# Variants of a helical minibinder against a Methanothrix UPF0146 protein

The starting design is a 75-residue minibinder that lays two helices against a UPF0146 family protein from Methanothrix sp. All structures and binding outcomes here are computed predictions, not measurements.

Target sequence, possibly one domain of the protein: MKGDQLKGDQAEGDQAEGDQTEGDQTEGDQTEGDQLKGDQLKGDQLKGDQLKGDQLEKDLAKGDQLEKDLAKGDPAERDLAEFIAKHYSGRVAEVGVGHRPHLARMLLDLGLDPILTDREERLLDGMRVEKDDIFAPRWEIYQGAALIYSIRPPLEMQLAIGELAAALGADIILRPLQDEVADLPGFKRRLVNSGRASFYLFRMKD

Starting design: NGETGEERELRKELEAAAKIYKAKRRELKTLYQRLEQAAKSGDEAEAARLREEMNKVFEEFFALFREYRRIYSLL

Modelled complex:
Amino acid sequence: MKGDQLKGDQAEGDQAEGDQTEGDQTEGDQTEGDQLKGDQLKGDQLKGDQLKGDQLEKDLAKGDQLEKDLAKGDPAERDLAEFIAKHYSGRVAEVGVGHRPHLARMLLDLGLDPILTDREERLLDGMRVEKDDIFAPRWEIYQGAALIYSIRPPLEMQLAIGELAAALGADIILRPLQDEVADLPGFKRRLVNSGRASFYLFRMKD
Amino acid sequence: NGETGEERELRKELEAAAKIYKAKRRELKTLYQRLEQAAKSGDEAEAARLREEMNKVFEEFFALFREYRRIYSLL
């Protein structure tokens, strides 16, 4: 089932680039998050040290747990990354990356060329996030992308992604918050379950 | 079964609009390929011309796709 949904009409845009489907030793537990949590909290640690020691410890513990959760990544995200790497090659675009680099990191490690966009420019885990307004996108940064994907996009962003993907001839993967997924004119929508990942795949209508 | 004559006509309009925006998308794809070739060959004047042409054709595509969406919304 899954393979048939992905064979789609990507052949036009596909430059038949690299096949980076090797390497399946991606384990679920990444202990890397342990080493970096404190650094983000040090930026303004100069204020109120003495008088807020207990509150600071509480705030640090709370922030530390949140960063651990984010750094570990969702097992479903690993399954999604493997699905993407199995069915797409070359450039893929993550719209609305926010501060979550884990999916793009996995795709990069699997041999794809992910580009990351958001309304704010930043550097995440060594990867550059391109500043772009999806409602007035700079088409050049997306050229050659076989897939545009987005995690938890609001509905209006989903519609804008649909417009851009239609112009590029790209497929779309959306992993919405709850069940808020748009019907995107010009695309056939399918719910895909791959391992622990559940997401919507949009393929352009012929 | 249950499709009205009006709905059938809108569906025909939708298909026609789809053919139009898809033809424009093929035009974009051709321009992109030519831009890649110009960039590879170092032909900066041609690359600049093609970028400007792509901007224009993207605007045309979005207008055509917007019309397709309008018809889609009537169904």

At one end of the interface, binder L35, M54, N55 and F58 gather around target W139, with binder Y32 against target Q143 and binder R51 paired with target E140. In the middle, binder F58, F61, F62 and F65 cover the target helix bearing E163, A166 and A167. At the other end, binder Y68, R69 and Y72 meet the target loop containing D183, P185 and G186. From the first helix, binder K22 and R25 donate hydrogen bonds to the target backbone.

Each design is compared with the template, meaning the best design so far, which is initially the starting sequence.

## The P185 loop and the neighboring target helix

The first design mutates Y to F at position 72, near the end of the binder's second helix. The tyrosine rests on target P185 and hydrogen-bonds to target D183. The mutation is predicted to impair binding. No reliable pose emerges, but phenylalanine lacks only the hydroxyl, which suggests that this polar tip is useful beside the acidic D183.

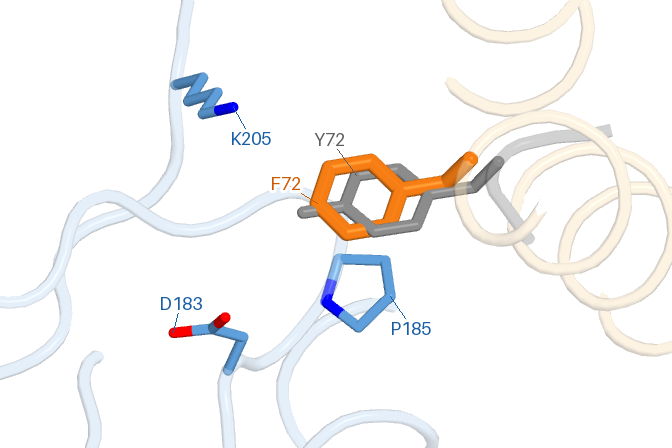
Y to F at position 72 near target D183, P185 and K205, with the old side chain in gray, the new one in orange and target residues in blue. Here and below, any dashes link polar atoms that lie close in one sampled model; only those that persist from model to model count as bonds in the text.

On the first helix, a design changes R to F at position 25. The arginine hydrogen-bonds to the backbone of target A166 and lies against target A167 and M204. Predicted binding is severely impaired, and the binder cannot be placed with confidence. A rigid, uncharged ring probably fits poorly where a flexible side chain with a polar end reaches toward the backbone.

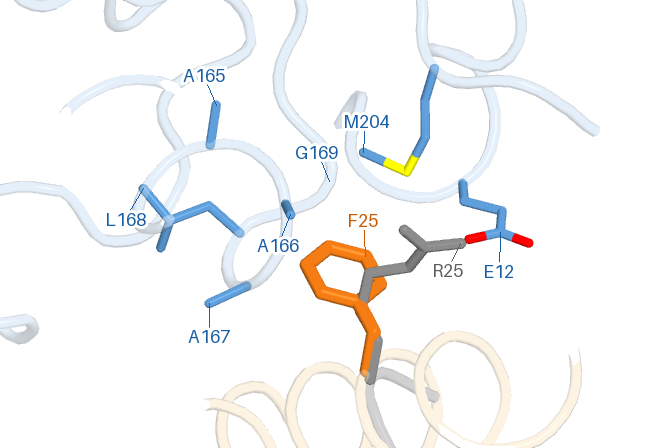
R to F at position 25, laid onto the template's pose, with target residues including A166, A167 and M204.

Next comes R to D at position 69, on the second helix, where the arginine forms a salt bridge with target E163 and touches target P185. This is expected to impair binding greatly. The new contacts are uncertain, but a likely cause is repulsion between the introduced carboxylate and E163. A charge reversal does not reveal whether the salt bridge itself is needed.

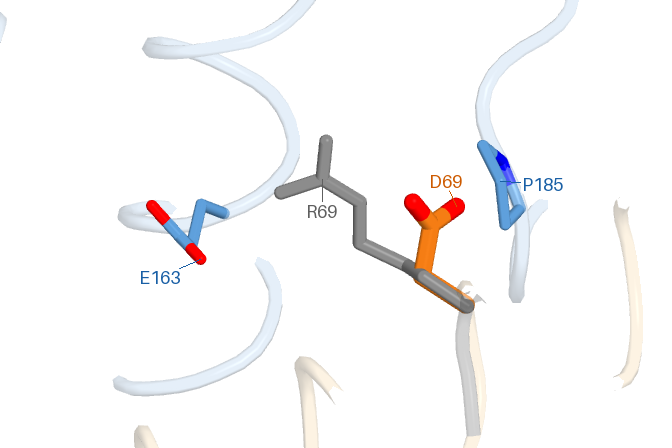
R to D at position 69, overlaid on the template's pose beside target E163 and P185.

Another design mutates Y to H at position 72, again replacing the ring that contacts target D183 and P185. The change impairs computed binding. Histidine still sits against P185 but makes no hydrogen bond to D183, perhaps because it is too short. Like phenylalanine, it supplies a ring without reproducing the reach of the tyrosine hydroxyl.

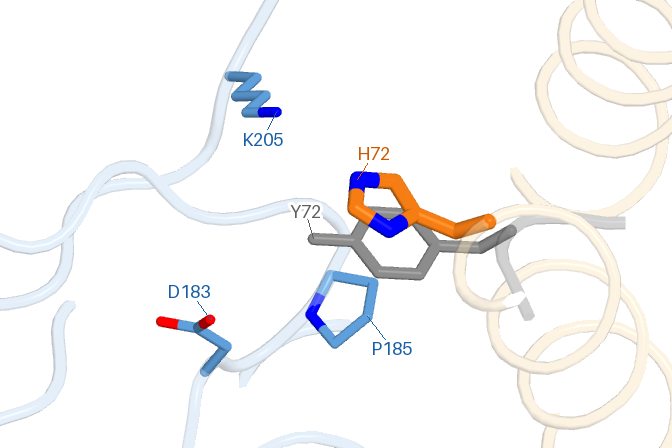
Y to H at position 72, with target D183, P185 and K205.

## The aromatic face of the second helix and its neighbors

One design combines F to P at position 62 with Y to R at position 72. Binder F62 lies against target E163, while binder Y72 contacts the target loop at D183 and P185. Together the mutations are predicted to impair binding sharply, and they yield no dependable pose. Proline lacks the backbone hydrogen a helix needs and may distort the second helix, although its effect cannot be separated from the loss of the tyrosine.

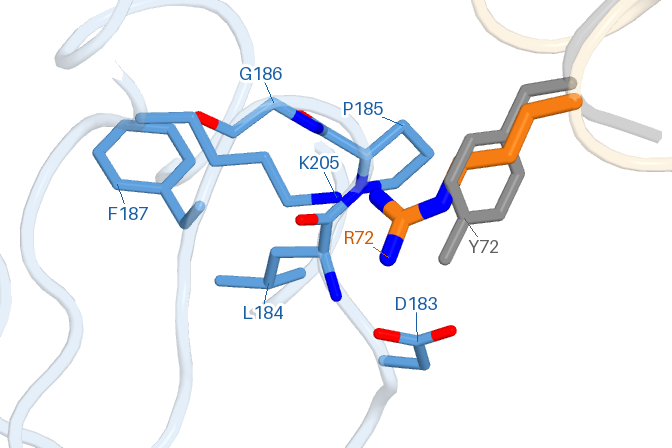
Y to R at position 72, laid onto the template's pose near target D183 through F187 and K205.

The same sites change differently in the next design, F to W at position 62 and Y to L at position 72, again affecting the contacts with target E163, D183 and P185. Modelled binding is heavily impaired, with the binder's placement unresolved. Tryptophan may be too bulky against the target helix, and leucine offers D183 no hydrogen bond. Either or both could be responsible.

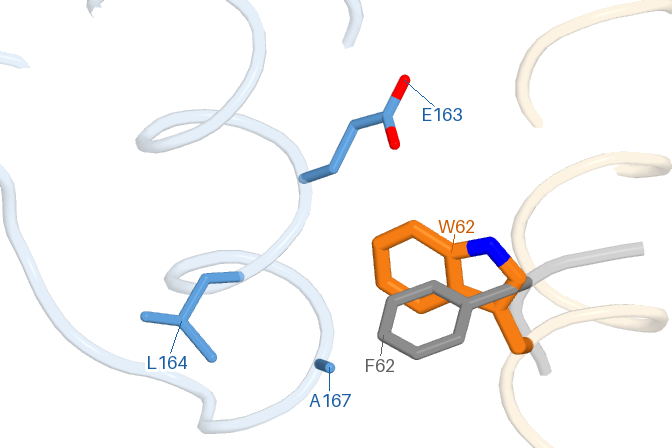
F to W at position 62, with target E163, L164 and A167.

A design spanning both helices carries L to Y at position 28 and F to L at position 65. Binder L28 only grazes target A167, whereas binder F65 covers target E163 and A166. The pair is predicted to impair binding by a wide margin. Without a trustworthy pose, the explanation is tentative: tyrosine could crowd the space near A167, while leucine could leave the small A166 less well covered.

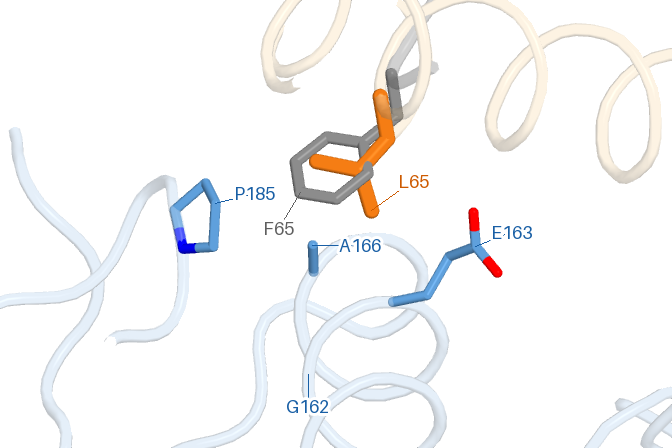
F to L at position 65, superimposed on the template's pose with target G162, E163, A166 and P185.

The next pair is F to N at position 65 and R to V at position 69, a helical turn apart. Both original residues touch target E163, with F65 also reaching target A166 and R69 reaching target P185. Expected binding is greatly impaired, and no clear arrangement is found. Asparagine puts a small polar group into an aromatic patch, and neither new residue favors a helix, so packing and helix stability may both suffer.

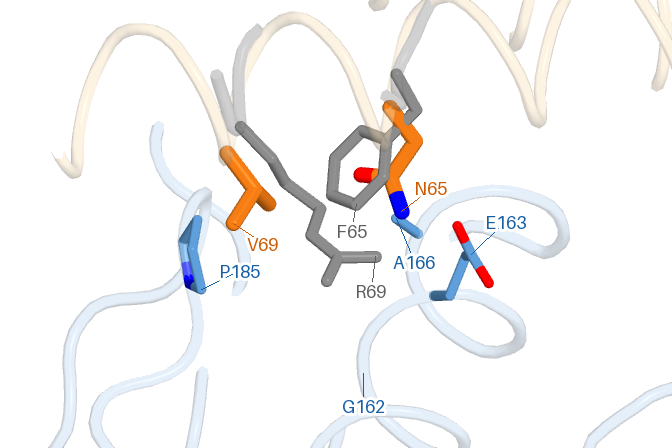
F to N at position 65 and R to V at position 69, laid onto the template's pose by target G162, E163, A166 and P185.

Opposite ends of the interface change together with N to S at position 55 and Y to H at position 72. The asparagine hydrogen-bonds to target W139 and the tyrosine to target D183. The combination is predicted to impair binding severely, leaving the pose uncertain. Since the histidine alone costs less, the serine appears to add to the damage, possibly by falling short of W139.

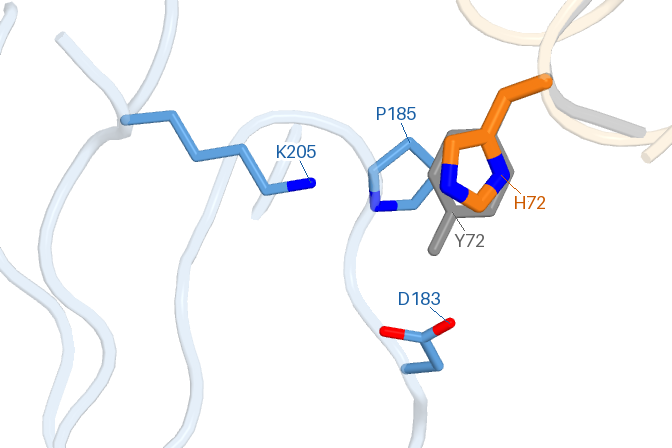
Y to H at position 72 in the double mutant, overlaid on the template's pose with target D183, P185 and K205.

## Around target W139 and Q143

This design pairs Q to E at position 37 with F to I at position 58. Binder Q37, on the first helix, has no consistent target contact, while binder F58 spans target W139 and A167. The prediction is that the pair impairs binding. The new contacts cannot be read reliably. Losing the ring that bridges two target helices seems the likelier cause, though the added charge is not examined separately.

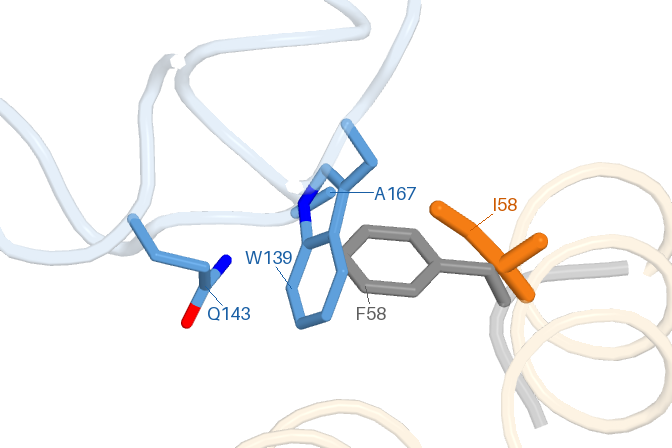
F to I at position 58, with target W139, Q143 and A167.

A single mutation, F to K at position 58, replaces that same ring between target W139 and A167. It strongly impairs predicted binding, and the complex has no well-defined pose. Lysine would bring a charge into a largely nonpolar contact, which may explain why it fares worse than the design with the hydrophobic isoleucine. The starting design remains the template.

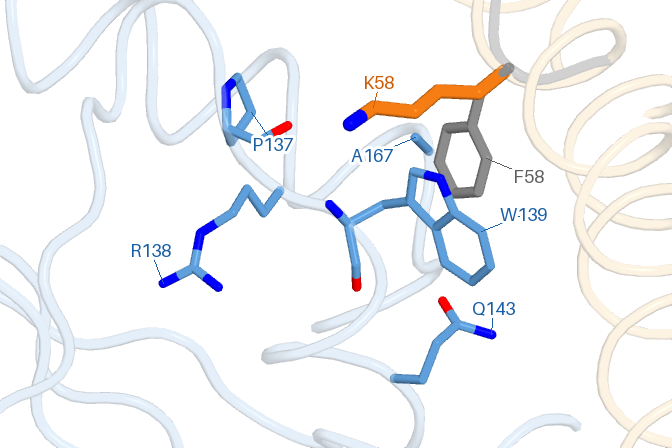
F to K at position 58, laid onto the template's pose among target P137, R138, W139, Q143 and A167.

Toward the end of the first helix, a design mutates A to E at position 39. The alanine makes no lasting contact with the target. This mutation is predicted to improve binding greatly, and it is carried into the template. The glutamate only brushes target Q143, but the binder shifts and its R66 comes to lie against target E163. A longer polar side chain near Q143 may favor the new seating, although so slight a contact does not by itself explain the size of the gain.

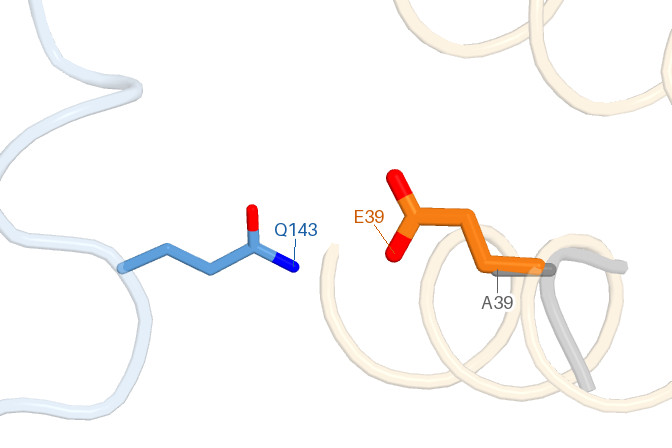
A to E at position 39 beside target Q143, with the previous binder laid onto the new pose.

## Around target E163 and along the interface rim

With binder E39 in place, the next mutation is R to A at position 69. In this template the arginine lies along target E163 and P185 and forms a salt bridge with E163. Computed binding improves, so A69 joins the template.

The alanine keeps the contact with target P185 as the pose shifts again. Binder R25 picks up target A167 and binder F65 reaches target P185, while binder Y32 loses contact with target W139 and L168. The salt bridge from position 69 thus appears dispensable here, perhaps because binder R66 already sits beside E163. A small, helix-favoring residue may let the binder settle without the repulsion expected from aspartate.

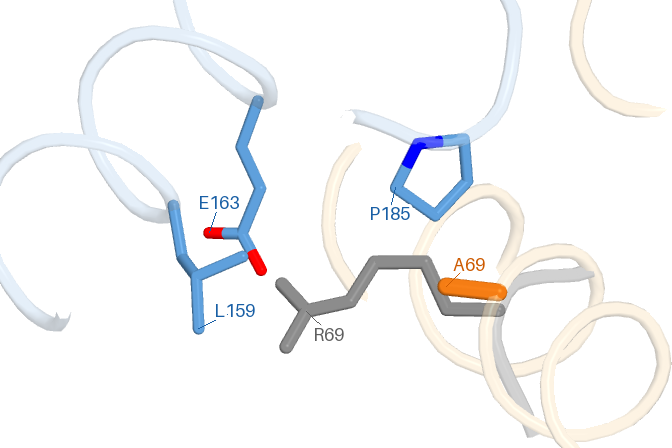
R to A at position 69, with target L159, E163 and P185.

Two mutations on the second helix follow, M to I at position 54 and F to L at position 62. The methionine touches target W139, and the phenylalanine now touches target P137 and E163. The pair is predicted to improve binding, and both mutations are kept in the template.

Binder I54 stays on target W139, and binder L62 keeps target E163 but not P137. As the pose adjusts, binder Y32 leaves target Q143, returns to target W139 and L168, and hydrogen-bonds to the backbone of target A167. Binder R25 gives up its hydrogen bond to target A166 and its contact with A167. The more compact hydrophobic side chains may allow a better fit around W139, but neither mutation can be credited alone.

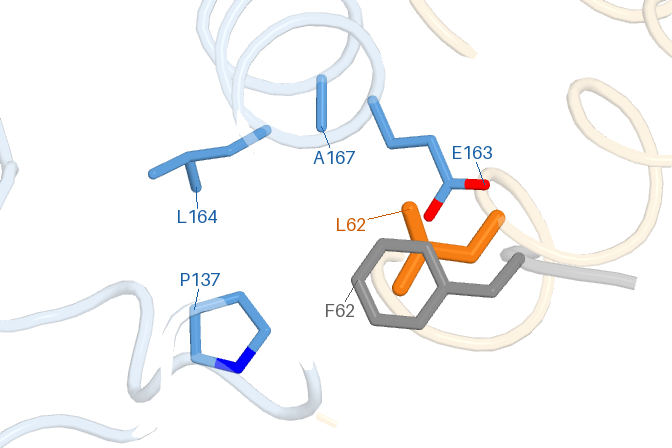
F to L at position 62, with target P137, E163, L164 and A167.

At the rim, a design changes E to A at position 36, a first-helix residue in only glancing contact with target Q143. Predicted binding is essentially unchanged, and the template keeps E36. The alanine has no persistent target contact, suggesting that the glutamate contributes little to the interface.

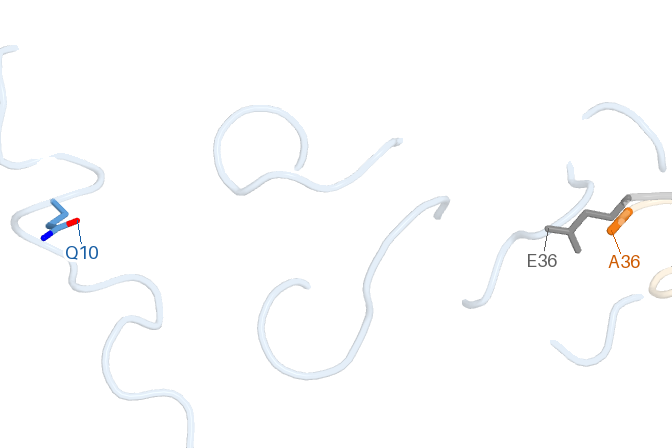
E to A at position 36, with target Q10.

Back on the second helix, the mutation is R to Y at position 66. In the template this arginine both rests against target E163 and forms a salt bridge with it. The substitution is expected to impair binding severely, and it gives no reliable pose. With alanine at position 69, losing R66 probably leaves E163 without a positive partner, and the bulky ring may also disturb the fit.

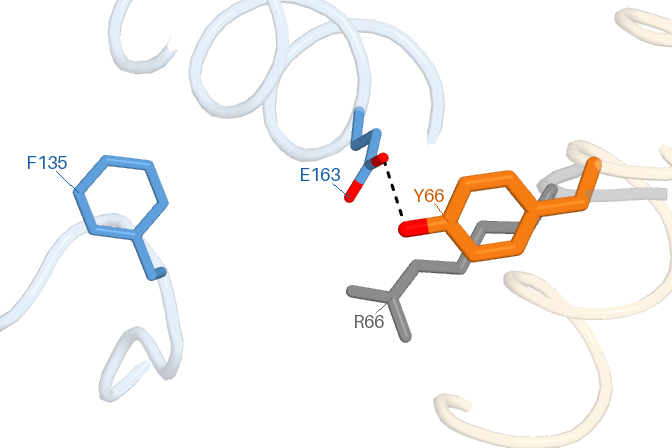
R to Y at position 66, with target F135 and E163.

A related design mutates R to N at position 66, replacing the same partner of target E163. This impairs modelled binding, though less than tyrosine does, and the template keeps R66. Asparagine scarcely reaches E163. It is probably easier to accommodate than a ring, but it provides neither the length nor the charge of arginine.

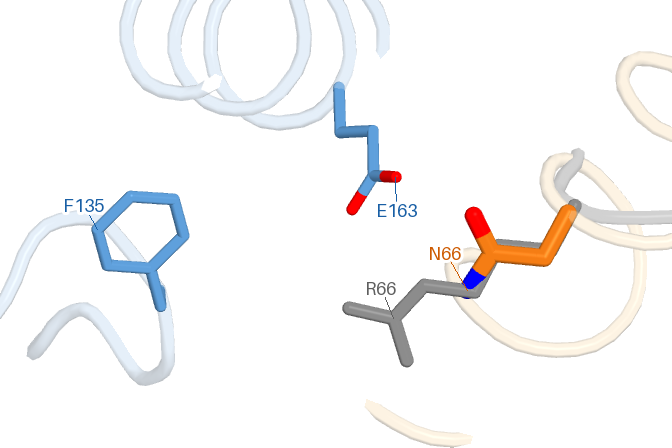
R to N at position 66, with target F135 and E163.

## The whole interface

The best design of the series carries A to E at position 39, M to I at position 54, F to L at position 62 and R to A at position 69. Together these are predicted to improve binding greatly over the starting design. The interface is modelled with confidence, and in it binder E39 hydrogen-bonds to target Q143.

Final design: NGETGEERELRKELEAAAKIYKAKRRELKTLYQRLEQAEKSGDEAEAARLREEINKVFEEFLALFREYARIYSLL

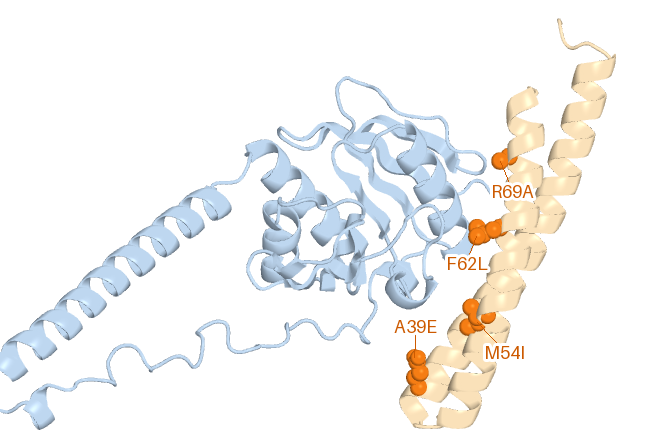
The final complex, with the target in pale blue, the binder in pale orange and the side chains that differ from the start as orange spheres.

The predictions favor a mostly hydrophobic binder face with well-placed polar partners at its edges. Around target W139, that means nonpolar packing from binder L35 and I54, rings at positions 32 and 58, a hydrogen bond from N55, and glutamate at position 39 within reach of target Q143. Over the central target helix, the favored design has binder F61 and F65 covering the small alanines, leucine at position 62 (examined only together with I54), and a long, positive R66 paired with target E163. At the target's P185 loop, it has tyrosines at binder positions 68 and 72 and a small alanine at 69. Tyrosine is the preferred residue among those tried at 72, although its hydrogen bond to target D183 is absent from the final model.

On the binder, the predictions argue against a negative charge at position 69, lysine at 58, phenylalanine in place of R25, and the neutral replacements tried for R66. Proline or tryptophan at 62 and smaller side chains at 55, 58 or 65 also look unfavorable, with less certainty because each is seen only alongside a second mutation.